The antibody Fv studied here covers a charged, loop-rich surface on a Uma2 family endonuclease from Aphanizomenonaceae. One loop presents a glutamate beside an arginine, neighbouring loops add more acidic side chains, and a tryptophan and a few prolines offer nonpolar footholds. All structures and binding effects described here come from computation, not from laboratory measurement.

Target sequence: MPFYAIYEVEKSSVEVYHLVDGKYEKMPANERGHFPIPPMGVELGIQQDTEIPCLRWWTRDGEMLLTGNERADEQQRRADEQQQRADQERQQKEKLAAYLKSIGVNPDEIP

Starting Fv: VH: DVQLQESGPSLVKPSQTLSLTCSVTGDSITNKFWSWIRKFPGNRLEYMGYVRSPRDIRYNPSLKSRISITRDTSKNQYYLDLNSVTTEDTATYYCANLNRGYWGQGTLVTVSA VL: DIVLTQSPATLSVTPGNSVSLSCRASQSIDDSLHWYQQKSHESPRLLIKFASTLMSGIPSRFSGSGSGTDFTLSINSVETEDFGMYFCQQDMYSPTTFGGGTKLEIK

Computed backbone of the complex, before any changes:
């Protein structure tokens, strides 16, 4: 492996070294503060949006790789959003039907 | 299919704040890098900065304290505020996810008295 | 800041011929060089990421090569829809910077 990393937990910092001409050299962080690891197709970087920053893997497209628990939570959130949209649409249809009924129009007779 | 759309004023007076909105559809803006880029007359592109989260924001030092990039995940939007504009800030402004190659159509903002 | 110098500034070509566009970085940026095409009145279109990775939906006549400081975008058998501006971009060092562009025009 032409790469190795040193993660210092107390500082929430990471240093990455890569092999250049038989010698390990410190790799600079990129625009996102990440360290690309081309053979693995990922970047190594600190997630800074938690109360305690943590070391994560990121895709080369800039997406943080999720744990199994995080994937389950995200799937639940998406399901909840779909439910909310469906509820809102139903409420709008119910309001329209009630209005039509109040002016003497049968909602079921509208084409 | 991910789409980005800039919106905001096309004309801003000197010394005012330029404020733009990027609306993102087809994907959530959470945990992704969302940038603003501008193109000056003469085809020069300048990267302005990104937002990913409230604690992960980075600005081009050339814009220093004039720039603010923020987001609103409930609206799936992110924003550019550029303070104290001059005529040198006249450009076409783009919102983009540079990692994925998604760009808005661009909006021309002219700074003129 | 990393300066990306593109050459030539303008390149005139007859459709069907092949061309190469140059981008040089002021210091090594490894493979963190990306290529864009921008036609008149359009937004930039990402062609190549990481010097040589062709993006999905980009014609195979486009290819990229290089690492370190010297990078090349090649177009094999230029087509009429290829005319426009081409930019290189690096994101290895903050801030992200773009090259000055090469205008590809019909001869």

Numbering runs sequentially along each chain. Antibody residues carry the label VH or VL, and unlabelled residues belong to the target. Each candidate is built on the current lead, initially the starting Fv, and compared with it.

## Candidate 1

VH Phe33Asp + VL Ser94Tyr is predicted to be affinity-lowering. In the lead, VH Phe33 rests against Arg32, His34, Trp58 and Gly62, while VL Ser94 hydrogen-bonds to Glu31. The candidate cannot be placed reliably, so its contacts are unknown. Plausibly, aspartate is a poor substitute for a packed ring, and tyrosine is too large for the serine's place.

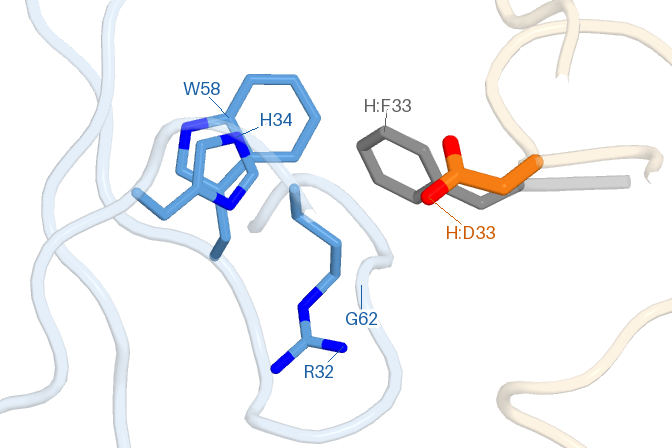
VH Phe33Asp near Arg32, His34, Trp58 and Gly62, with the old side chain gray, the new one orange and target residues blue. Each close-up shows one of several predicted models, with close polar atoms joined by dashes; only those that persist from model to model count as bonds in the text.

## Candidate 2

The computed effect of VH Arg52Ser + VH Arg58Trp + VL Met92Ser on binding is negative. The lead's VH Arg52 forms a salt bridge with Asp49 and leans on Trp58, VH Arg58 hydrogen-bonds to the Glu31 backbone, and VL Met92 touches Pro28. No dependable binding geometry emerges, but removing positive charge from opposite an acidic surface is a likely cost.

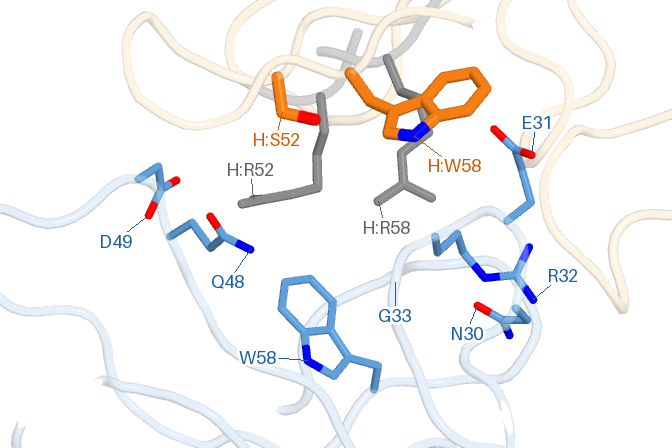
VH Arg58Trp and VH Arg52Ser near Glu31, Arg32, Asp49 and Trp58.

## Candidate 3

After VH Thr30Glu + VH Asn99Asp + VL Thr96Ser, predicted affinity is about unchanged. VH Asp99 turns a hydrogen bond with Arg32 into a salt bridge, although it also sits against the acidic Asp61. VL Ser96 keeps the backbone hydrogen bond to Glu31 but loses the side-chain one. VH position 30 makes no lasting contact either way. Gains and losses may cancel.

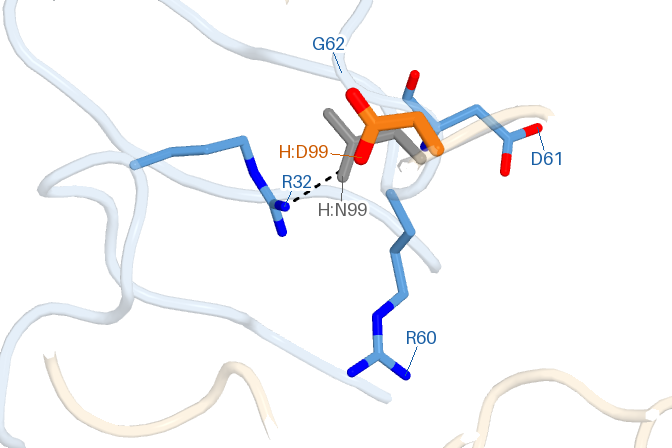
VH Asn99Asp beside Arg32, Arg60, Asp61 and Gly62.

## Candidate 4

Here VH Phe33Val + VL Asp91Val + VL Thr96Arg sharply lowers modelled binding. In the lead, VL Asp91 pairs with Arg32, and both it and VL Thr96 hydrogen-bond to Glu31. The new complex is too uncertain to read. Losing a ring and a salt bridge while inserting a long arginine probably disrupts the fit around this loop.

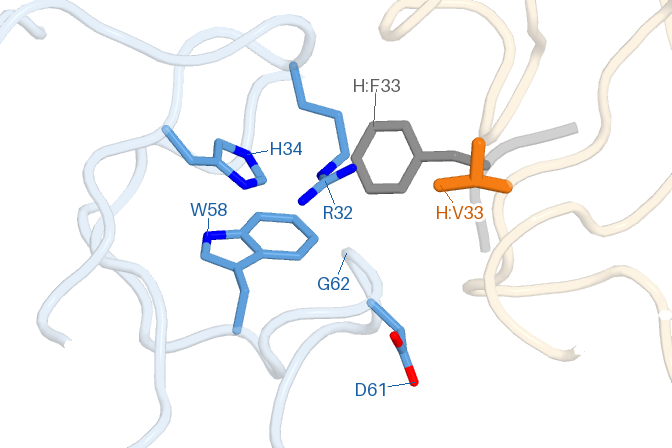
VH Phe33Val near Arg32, His34, Trp58 and Gly62.

## Candidate 5

With VH Lys32Ser + VH Phe33Leu + VH Arg58Val, the expected hold on the target is looser than the lead's. VH Ser32 gains a hydrogen bond to Glu63, but VH Leu33 retains only Arg32 among the ring's partners, and VH Val58 scarcely reaches Glu31. The salt bridge from VH Arg52 to Asp49 also disappears. The smaller side chains seem to leave this surface poorly covered.

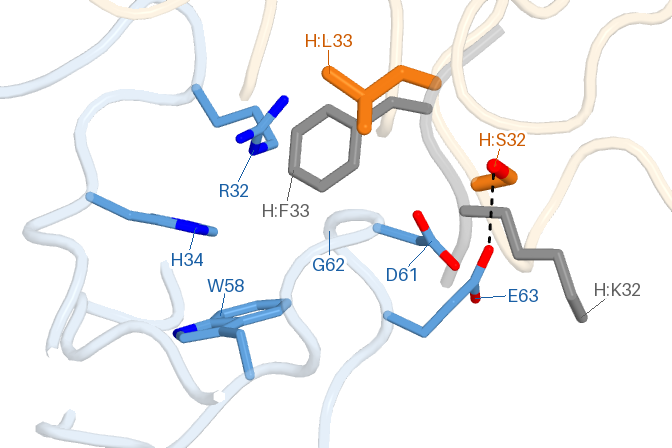
VH Phe33Leu and VH Lys32Ser near Arg32, Trp58, Gly62 and Glu63.

## Candidate 6

VL Asp30Leu + VL Asp91Gly + VL Pro95Ile is predicted to reduce affinity. VL Leu30 settles against His18, but VL Gly91 gives up the salt bridge to Arg32 and the backbone hydrogen bond to Glu31. VL Ile95 has no lasting contact, and VH Tyr47 and VH Arg58 stop packing against Glu31. Flexible glycine and the loss of a rigid proline may together unsettle CDR-L3.

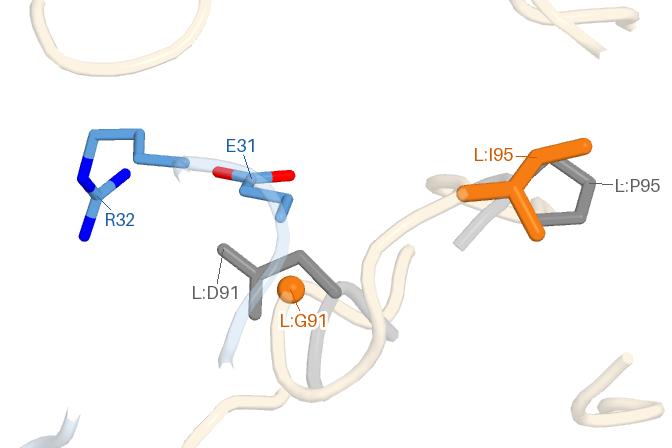
VL Asp91Gly and VL Pro95Ile beside Glu31 and Arg32.

## Candidate 7

VH Arg100Phe + VL Thr96Asp has a negative effect on computed binding. VH Arg100 forms salt bridges with Asp61 and Glu63, whereas phenylalanine merely lies against Glu63. VL Asp96 keeps the backbone hydrogen bond to Glu31 but puts a negative charge beside it. Both changes appear to worsen the charge match.

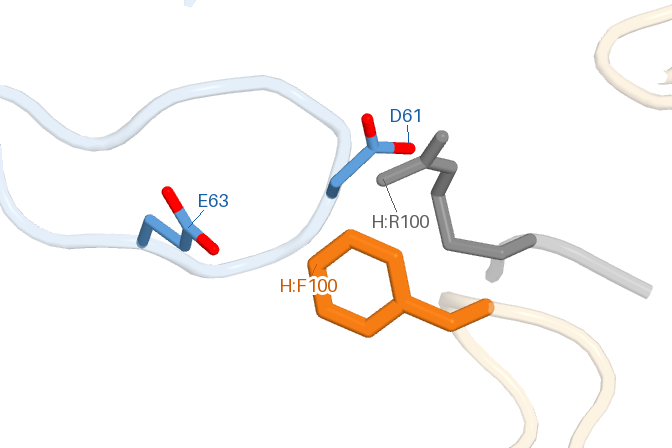
VH Arg100Phe beside Asp61 and Glu63.

## Candidate 8

Predicted affinity after VH Phe33His + VH Pro54Ala + VL Tyr93Phe is improved. VH His33 gives up His34 and Trp58, stays against Arg32 and Gly62, and adds a hydrogen bond to the Gly62 backbone. Histidine keeps a flat ring while offering polar nitrogens, which may suit this spot. VL Phe93 covers Pro28 as tyrosine did, and VH position 54 remains out of steady contact.

Elsewhere, VH Tyr47 gains a hydrogen bond to Glu31 and VL Lys49 a salt bridge to Asp61, though that bridge also appears in less successful candidates. No single change can take the credit, and all three enter the new lead.

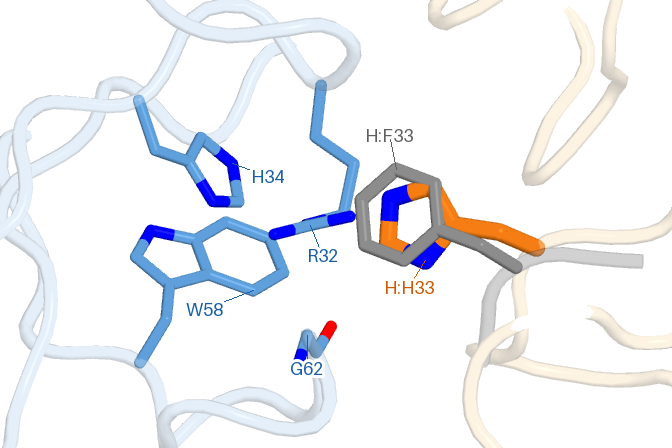
VH Phe33His near Arg32, His34, Trp58 and Gly62.

## Candidate 9

Here VH Arg52Asp + VL Phe93Trp + VL Thr96Tyr greatly weakens modelled binding. With no trustworthy placement, only the lead's contacts offer clues. Aspartate replaces the positive partner of Asp49 with a like charge, while larger rings may crowd the places beside Pro28 and Glu31.

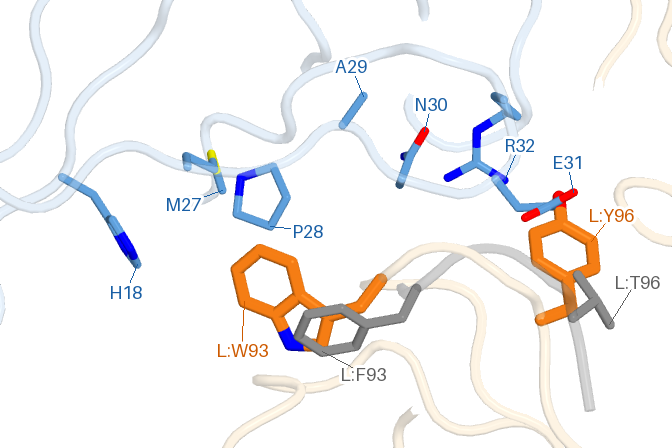
VL Phe93Trp and VL Thr96Tyr near Pro28, Asn30, Glu31 and Arg32.

## Candidate 10

Against the current lead, VH Asp56Thr + VH Leu98Asn is expected to hold the target about as firmly. VH Thr56 hydrogen-bonds to Asp49, where aspartate had no stable contact, and VH position 98 engages nothing before or after. Hydrogen bonds from VH Tyr47 to Glu31 and from VH Asn99 to the Asp61 backbone vanish, perhaps offsetting the gain. The lead stays.

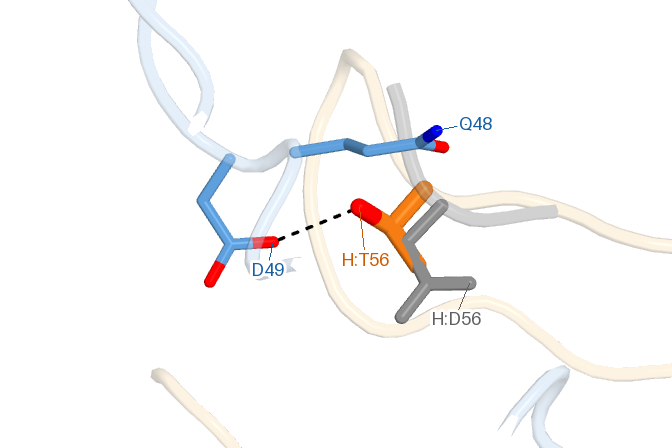
VH Asp56Thr beside Gln48 and Asp49.

## Candidate 11

VH Arg52Gly + VH Arg58Val + VL Phe93Tyr is predicted to be strongly affinity-lowering. VH Gly52 loses the Asp49 salt bridge and the Trp58 contact, and VH Val58 loses the hydrogen bond to the Glu31 backbone. VH Arg71 pairs with Asp49 instead, apparently without compensating. Since VL Tyr93 still covers Pro28, the missing arginines are the likelier cause.

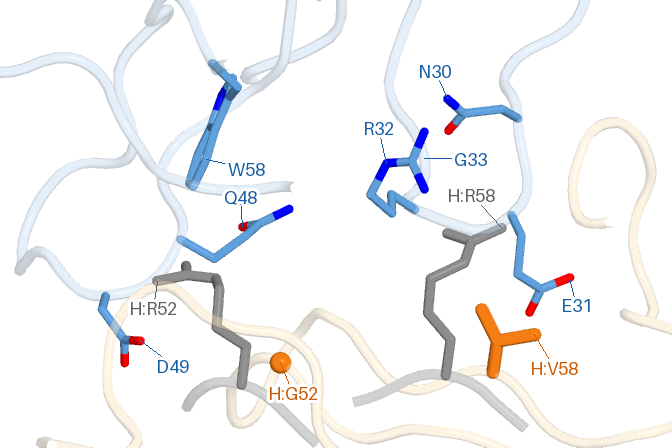
VH Arg58Val and VH Arg52Gly near Glu31, Arg32, Asp49 and Trp58.

## Candidate 12

The computed effect of VH Tyr50Phe + VL Asp91Thr + VL Met92Tyr is roughly neutral. VH Phe50 still lies against Arg32 but cannot hydrogen-bond to its backbone, and VL Thr91 loses the bonds to Glu31 and Arg32. Meanwhile VL Tyr92 covers Pro28 and hydrogen-bonds to His18, where the lead's methionine only grazes the target. The new ring may make up for the losses, but the lead is kept.

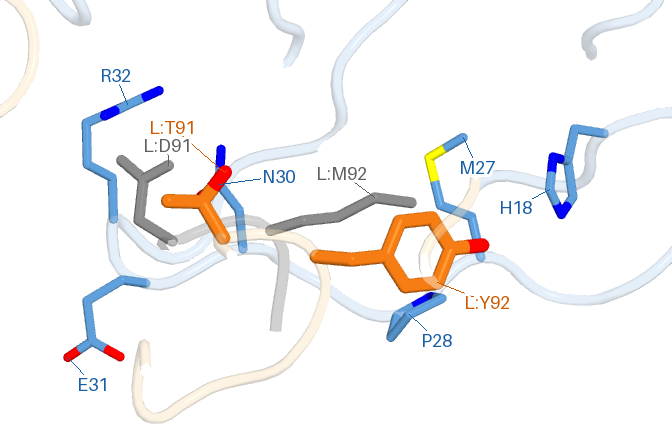
VL Met92Tyr and VL Asp91Thr near His18, Pro28, Glu31 and Arg32.

## Candidate 13

After VH Thr30Arg + VH Asp56Thr + VL Met92Tyr, predicted affinity is higher. VH Thr56 again hydrogen-bonds to Asp49, and VL Tyr92 again covers Pro28, this time with VL Asp91 intact. VH Arg30 approaches Arg77, a like-charge pairing that offers no obvious benefit. The threonine and tyrosine look the likelier contributors, though neither is tested alone. This candidate becomes the current lead.

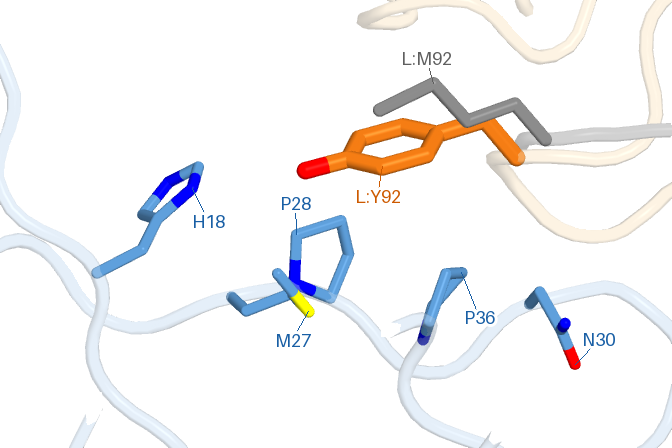
VL Met92Tyr near His18, Pro28 and Pro36.

## Candidate 14

Here VH Leu98Asn + VL Ile29Val raises modelled binding. Neither position is in steady contact with the target, before or after. VL Tyr92 gains packing against Pro36, while VH Arg58 and VH Asn99 lose hydrogen bonds to the target's backbone. The contacts do not explain the gain, and VH Leu98Asn was earlier part of a neutral pair. Both changes are carried forward.

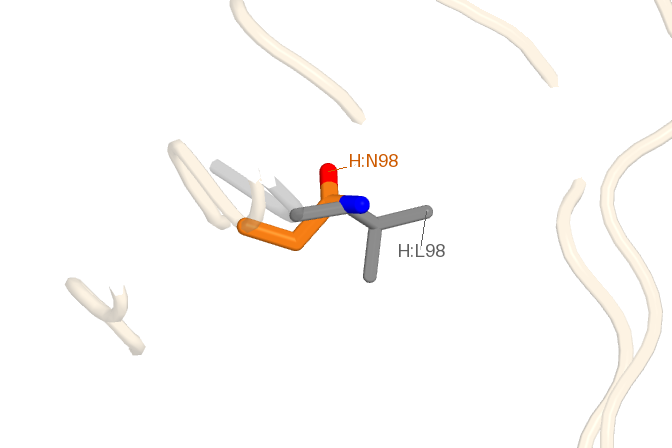
VH Leu98Asn, with no target residue near enough to be drawn.

## Candidate 15

With VH Arg55Tyr + VH Arg58Gln + VL Phe50Glu, the expected hold is neither clearly firmer nor looser. VH Tyr55 keeps contact with Asp49 but not Thr50 or Glu51. VH Arg58 only brushes the target in this lead, so glutamine probably sacrifices little. VL Glu50 lies against Arg60 as phenylalanine did, without forming a salt bridge. The lead stays.

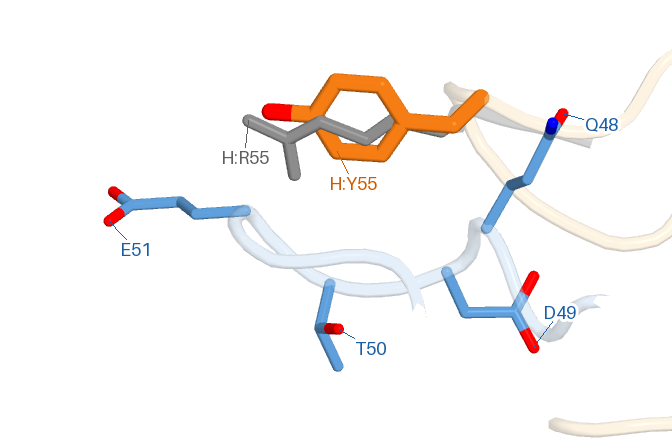
VH Arg55Tyr beside Gln48, Asp49, Thr50 and Glu51.

## Candidate 16

VH Ser28Asp + VL Phe50His is predicted to be affinity-preserving. Where serine only grazes Glu81, VH Asp28 forms a salt bridge with Arg77 but sits near both Glu74 and Glu81, so attraction and repulsion may balance. VL His50 maintains the contact with Arg60. Neither change is kept.

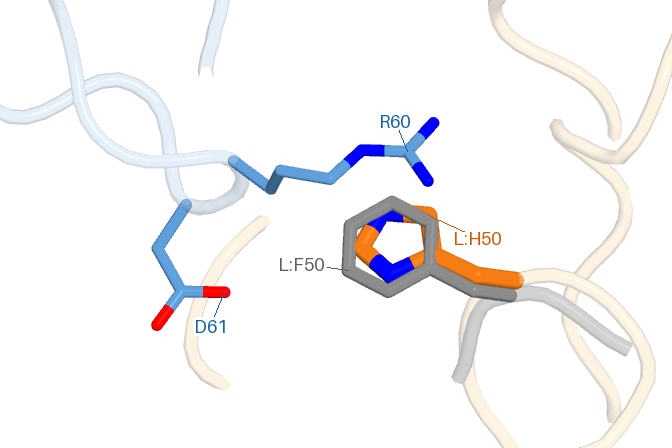
VL Phe50His beside Arg60 and Asp61.

## The resulting design

Candidate 14 is the best overall, with a confidently modelled interface and far better predicted binding than the starting Fv. It carries VH Thr30Arg + VH Phe33His + VH Pro54Ala + VH Asp56Thr + VH Leu98Asn + VL Ile29Val + VL Met92Tyr + VL Tyr93Phe.

Final Fv: VH: DVQLQESGPSLVKPSQTLSLTCSVTGDSIRNKHWSWIRKFPGNRLEYMGYVRSARTIRYNPSLKSRISITRDTSKNQYYLDLNSVTTEDTATYYCANNNRGYWGQGTLVTVSA VL: DIVLTQSPATLSVTPGNSVSLSCRASQSVDDSLHWYQQKSHESPRLLIKFASTLMSGIPSRFSGSGSGTDFTLSINSVETEDFGMYFCQQDYFSPTTFGGGTKLEIK

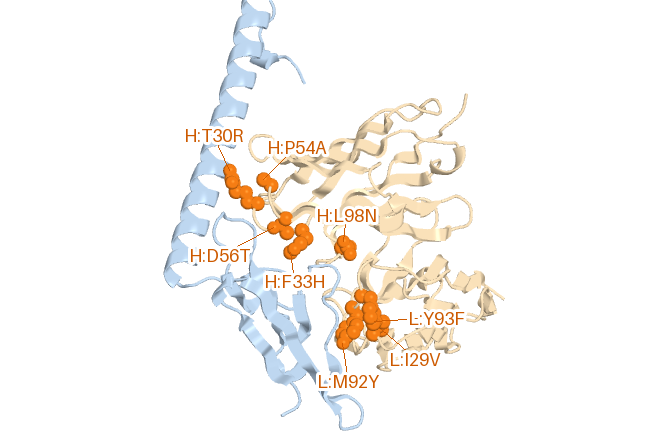
The final complex, with the target pale blue, the Fv pale orange and side chains that differ from the start as orange spheres.

## What this target wants

Around Glu31 and Arg32, the predictions favor small hydroxyl side chains at VL 94 and VL 96, rings at VH 33 and VH 50, and hydrogen-bonding partners for Arg32 at VL 91 and VH 99. The best design uses histidine at VH 33 and aspartate at VL 91, although threonine at VL 91 is tolerated in one combination.

At the acidic patches, they favor positive charge: VH Arg52 for Asp49, supported by the hydroxyls of VH Ser53 and VH Thr56, and VH Arg100 for Asp61 and Glu63. Over Pro28, they favor tyrosine at VL 92 and phenylalanine at VL 93. VL 50, VH 55 and, in the final setting, VH 58 appear more forgiving.

Since every candidate combines changes, the warnings are inferences. The predictions argue against replacing VH Arg52 or VH Arg100, removing the ring at VH 33, putting bulky side chains at VL 94 or VL 96, and placing an acid next to Glu31 or in the Asp49-facing VH 52 position.